The starting design is an 89-residue minibinder that sets the face of a β-sheet against the ferredoxin-type protein NapF from an unclassified Shewanella.

Target sequence: MAIDAQKRRLFRRQPSSSIRPPYSRTDADFTDLCNRCQLCIPTCDTGILIAGDGGFVEVDFTKGECTFCGKCQQVCEAPVFNPEQAKPWSHLAVVAHHCLAFEGVMCQTCRDNCDVTAIRFDLHAKPAPTPHINPDLCNGCGACVASCPVQAITMKVPTSTD

Starting design: GNHLMKVLVFELEEDKLTKIKVPPIELSKSLSEAEKETREKALEIIKELNLNEFSKNLRLFQFGNGTQIFRGESKDGKKFLIIAVQEPQ

Predicted structure:
């Protein structure tokens, strides 16, 4: 039995977990607006845009960071972007429990790669200083995700704000 | 001098680190000056842990405090970290 495209959308569990290019509209379903032309993918200089489920573009921060260059927006002919949004994304960096600091390793790689200085280390934490993300400063660029040697940082939408 | 480096070895799964005990390792120079020596010791540790099918593509992460992390993968897909830090005085 063949599953048409509309039924395939109904069987997917994670449309809100897919990260779209920066300043993608949050007031509409991205898959209703994006025409899947994928022109944005080759234009991304850091190579973080990939073809996701259904051919809709996603961001993979394990490949690198967003530099906010705007090239994906410039080539897009679909109404998926709202550059007047206050933030490029709703997600924030979240540090998982397997961060090396919890094993006593003094690793500050995430702070060293954060251009907006959103990452502060608690110098009183044991066994080593631990990172804390300032949600007001984090722009979701993914530099800390790509640089983490143990992949302990992911991008998640805060549940308490929705 | 007698400089002891703290060497930590972990197996990395998607969301878990499992620490592997290793004997103390002595380096002849600081990590910032002895990258080649540290890489050679990392390969020796890999052999001693019976990871002979380990990938030769080791990734090095270097930090301003002299910490070095080598990340590698065995042929059966297990990921490992070898972390060398200078012990504080």

The interface is mostly nonpolar. Binder residues F61 and I69 rest on target P149, whose backbone takes a hydrogen bond from binder R71, while binder L12 and L81 cover target V150. Binder L17, F10 and F63 meet target H98, E103 and C107 respectively, and binder I83 lies against target L100 and V105. All structures and binding outcomes here are computed predictions, untested by experiment. Each step is compared with the reference, the best design so far.

## Step 1: position 14

Changing E to A at position 14 leaves predicted binding about the same. This loop glutamate only grazes target H98, and alanine makes no lasting contact, so little seems to depend on the side chain. Binder L17 gains contact with target V150, but the mutation is not kept.

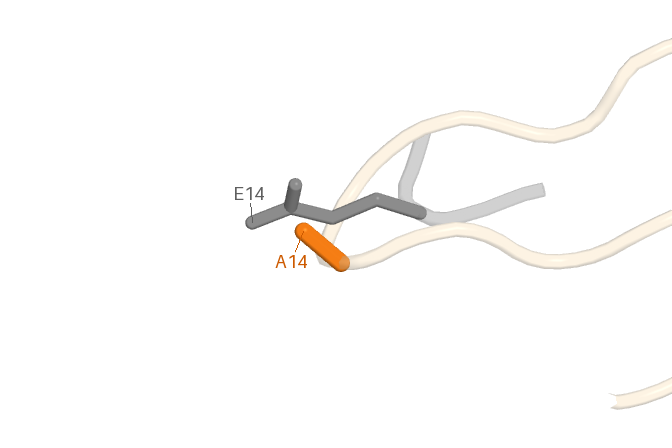
E to A at position 14, with the old side chain gray and the new one orange; target residues, blue in close-ups, are too distant to appear. Each close-up shows one of several predicted models, with close polar atoms joined by dashes; the discussion ignores those that don't recur across predictions.

## Step 2: position 21

With K to A at position 21, the modelled interface is essentially unchanged. Neither residue engages the target from this loop, and the reference stays.

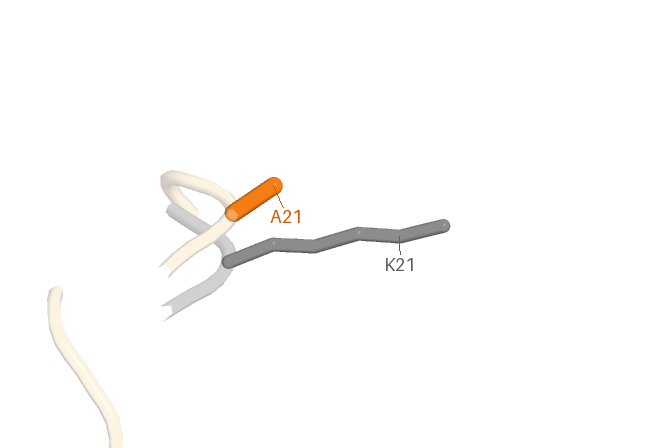
K to A at position 21, with no target residue near enough to draw.

## Step 3: position 42

The mutation A to V at position 42 is expected to hurt. The alanine sits in the binder's helix without contacting the target, yet the variant cannot be placed reliably. Contacts do not explain this; β-branched valine may suit the helix or its packing less well.

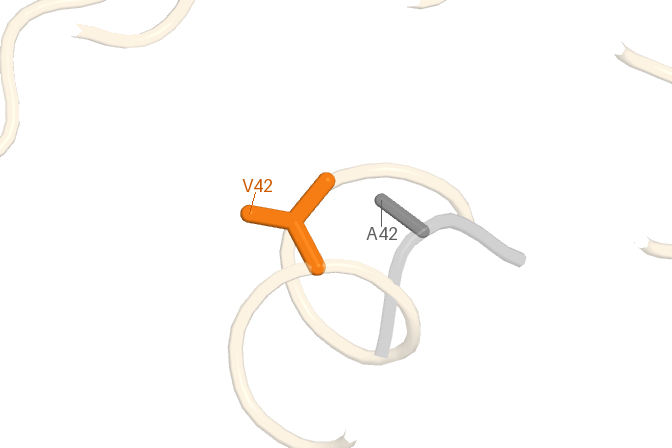
A to V at position 42, with no target residue in range.

## Step 4: position 67

Changing T to E at position 67 gives a poorer predicted binder. The threonine, on strand 5, brushes target M106, whereas the variant's placement is uncertain. A longer, charged side chain may be unwelcome beside that nonpolar methionine.

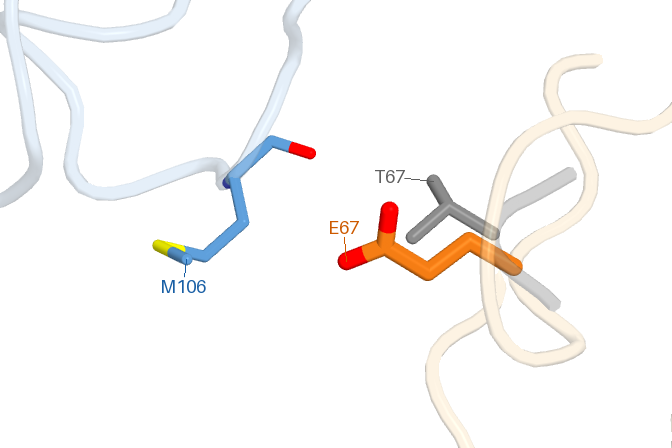
T to E at position 67, beside target M106.

## Step 5: positions 12, 16 and 61

Together, L to I at position 12, K to E at position 16 and F to M at position 61 make the design far less likely to bind, by the model. In the reference, these residues respectively cover target V150, graze target H98 and rest on target P149. The variant has no dependable pose. Losing an aromatic ring against proline is a plausible cost, but the three effects cannot be separated.

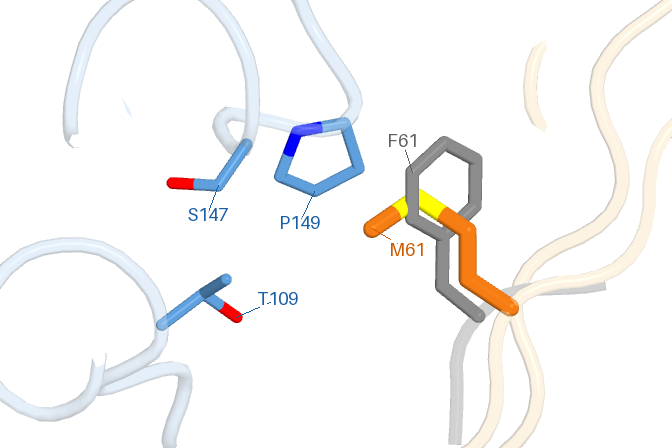
F to M at position 61, laid onto the reference pose near target T109, S147 and P149.

## Step 6: position 16

A design with K to L at position 16 is predicted to bind worse. The lysine, on strand 2, only skims target H98, and the leucine variant finds no convincing placement. So faint a contact explains little.

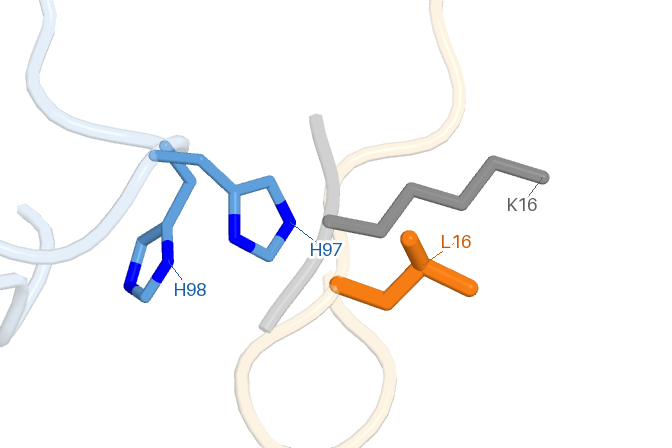
K to L at position 16, near target H97 and H98.

## Step 7: positions 15, 16 and 65

With D to N at position 15, K to S at position 16 and N to E at position 65, the modelled interface improves. Binder D15 hardly reaches target H98, but N15 hydrogen-bonds to it through its own backbone. Binder S16 still grazes that histidine, and E65 gives up a faint contact with target M106.

Elsewhere, binder L17 gains target V150 and binder F61 spreads onto target S147 and C148, while binder F63 leaves target C107. This suggests a small reseating of the sheet, attributable to no single mutation. All three enter the new reference.

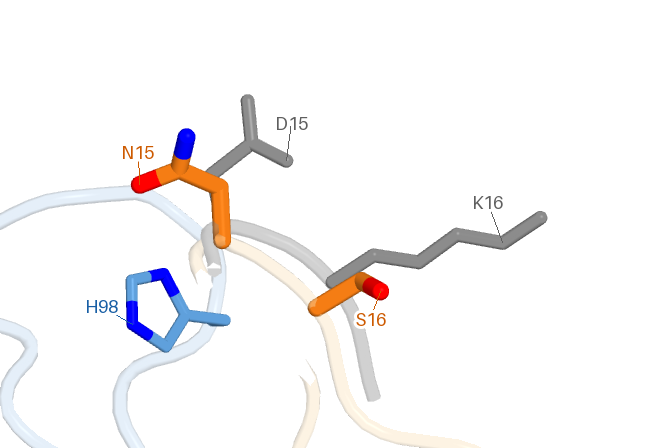
D to N at position 15 and K to S at position 16, with target H98.

## Step 8: position 15

The mutation N to E at position 15 yields a far poorer predicted binder. The reference's backbone hydrogen bond to target H98 gives way to an uncertain pose. Asparagine adopts turn conformations more readily than glutamate, so it may help shape the loop for that bond.

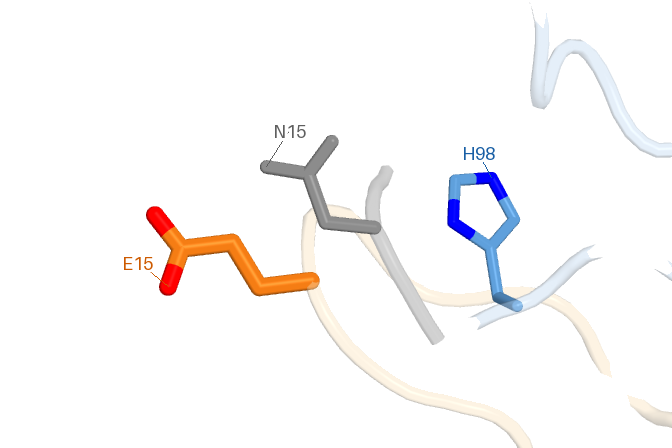
N to E at position 15, laid onto the reference pose beside target H98.

## Step 9: positions 10, 61 and 81

Combining F to N at position 10, F to A at position 61 and L to I at position 81 is expected to hurt greatly. In the reference, binder F10 lies against target E103, binder F61 spans target S147 to P149, and binder L81 covers target P149 and V150. The model cannot settle the variant on the target. Removing two rings probably strips away much of the packing surface, though each mutation's share is unknown.

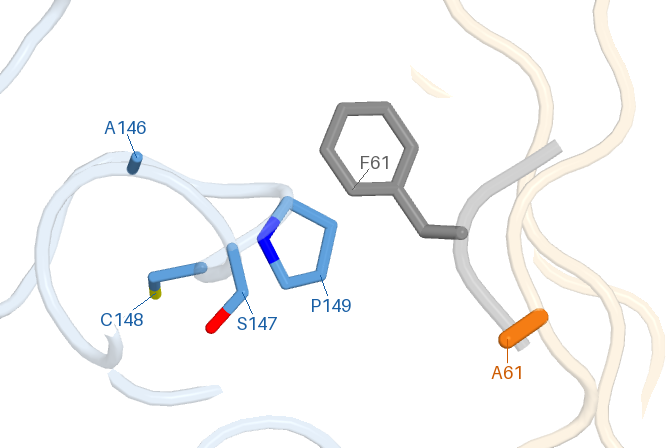
F to A at position 61, laid onto the reference pose near target A146, S147, C148 and P149.

## Step 10: position 10

On its own, F to K at position 10 makes predicted binding far worse. Lysine might seem a natural partner for target E103, but the variant has no reliable pose. The flat, nonpolar ring on strand 1 apparently offers more than an opposite charge can.

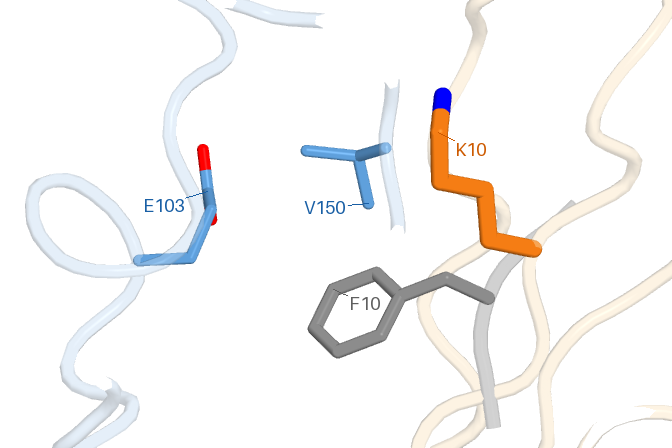
F to K at position 10, with target E103 and V150.

## Step 11: position 67

When T to E at position 67 is made in the current reference, the modelled interface deteriorates sharply. Both residues hydrogen-bond to the backbone of target M106, and glutamate adds packing against target V105 and M106. Binder F63 also regains target C107.

However, binder F61 loses target S147 and C148, and binder Q62 loses a hydrogen bond to the backbone of target M106. These losses, perhaps with the cost of placing charge on a nonpolar patch, seem to outweigh the gains.

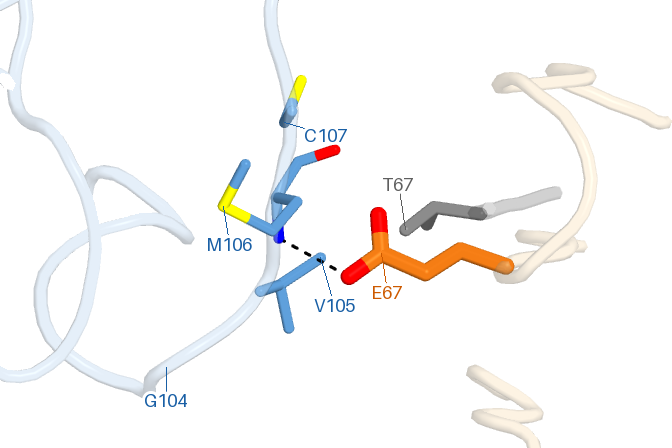
T to E at position 67, with target G104, V105, M106 and C107.

## Step 12: position 65

Changing E to L at position 65 produces a better predicted binder. The loop glutamate holds no steady contact, whereas leucine lies against target M106 and Q108, plausibly giving the methionine a nonpolar partner. Binder F10 also reaches target L100, and binder K79 meets target Q151. This design becomes the reference.

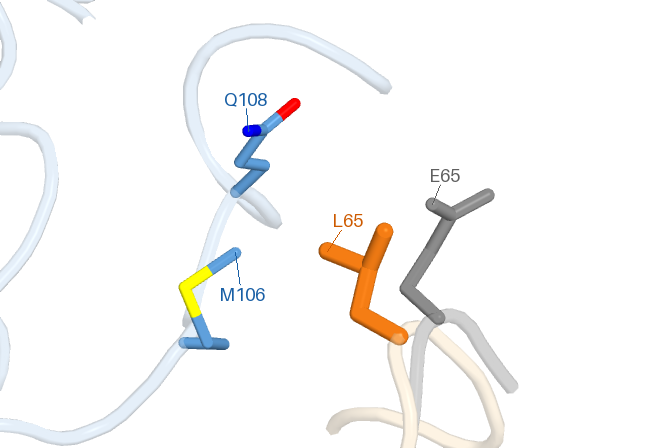
E to L at position 65, with target M106 and Q108.

## Step 13: position 63

With F to G at position 63, the design is predicted to bind far worse. The phenylalanine has no lasting target contact in this reference, and glycine merely brushes target M106, C107 and T109. Binder Q62 trades its hydrogen bond to target M106 for one to target T109, binder F10 loses target L100, and binder F61 loses target C148. Glycine is a poor strand former and may loosen strand 4, disturbing its neighbours.

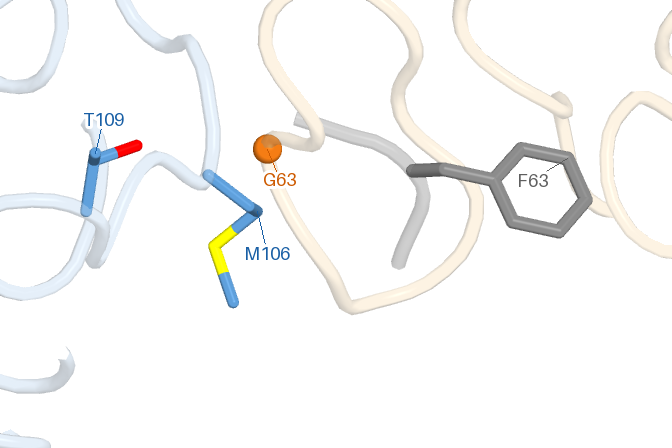
F to G at position 63, with the old binder laid onto the new pose near target M106 and T109.

## Step 14: positions 4, 15 and 63

The combination of L to T at position 4, N to D at position 15 and F to G at position 63 is much less likely to bind, by the model. Positions 4 and 63 make no steady target contact before or after, and D15 keeps the backbone hydrogen bond to target H98. Yet binder F10 loses target L100, and binder L65 and T67 lose their packing and hydrogen bond, respectively, with target M106. Step 13 suggests that the glycine alone could account for the outcome.

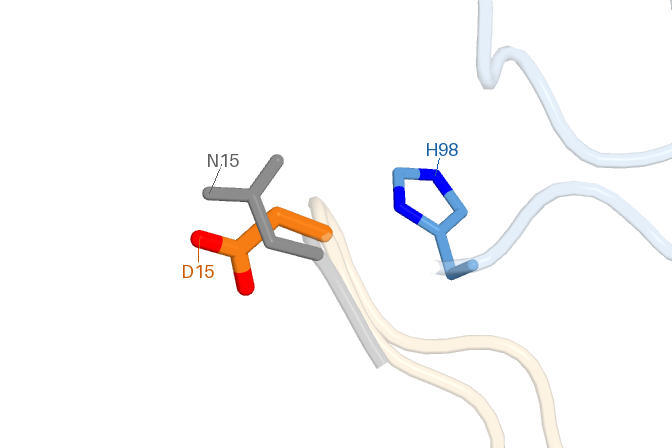
N to D at position 15, beside target H98.

## Step 15: position 80

The mutation F to S at position 80 is expected to help, and it is kept. Neither residue contacts the target from strand 6, so the effect appears indirect, perhaps through an adjustment of the sheet. Binder L8 and F10 gain target V105, and binder N15 settles against target H98. In exchange, binder L17 leaves target V150, while binder L65 and T67 lose their hold on target M106.

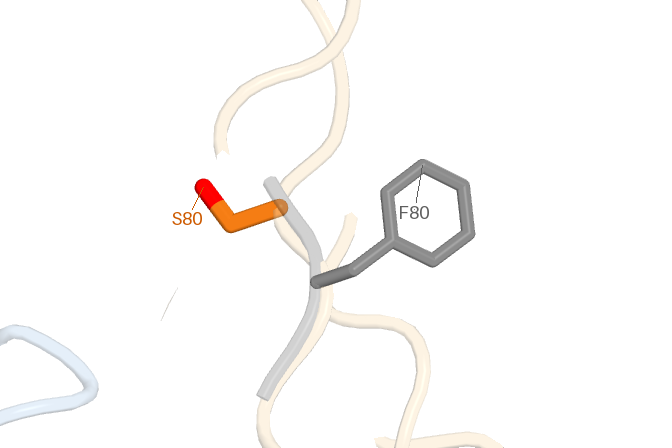
F to S at position 80, with no target residue close enough to show.

## The final design

The design from step 15 is the best overall, with a confidently modelled interface and far better predicted binding than the start. It carries D to N at position 15, K to S at position 16, N to L at position 65 and F to S at position 80.

Final sequence: GNHLMKVLVFELEENSLTKIKVPPIELSKSLSEAEKETREKALEIIKELNLNEFSKNLRLFQFGLGTQIFRGESKDGKKSLIIAVQEPQ

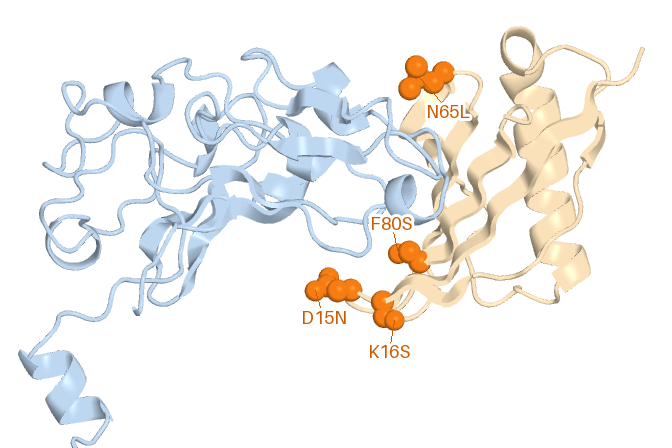
The final complex, with the target pale blue, the binder pale orange and side chains that differ from the start as orange spheres.

The predictions favor a nonpolar sheet face over target L100, V105, P149 and V150. Aromatic rings suit binder positions 10 and 61, surrounded by aliphatic L8, L12, I69, I82 and A84. Strand 6 presents the last two where it initially presents L81 and I83, hinting that it has shifted.

Around this patch, the model favors polar side chains that reach the target's backbone: binder R71 bonds to target P149, binder Q62 to target M106 and Q108, and binder Q86 to target G104 and M106. At the edges, it prefers asparagine at binder position 15 beside target H98 and leucine at 65 beside target Q108, with serine at 80 outside the contact surface.

The predictions argue against lysine at binder position 10, glutamate at 15 or 67 and leucine at 16. They also disfavor valine at 42 and glycine at 63, which may unsettle the fold that holds the contacting side chains in place.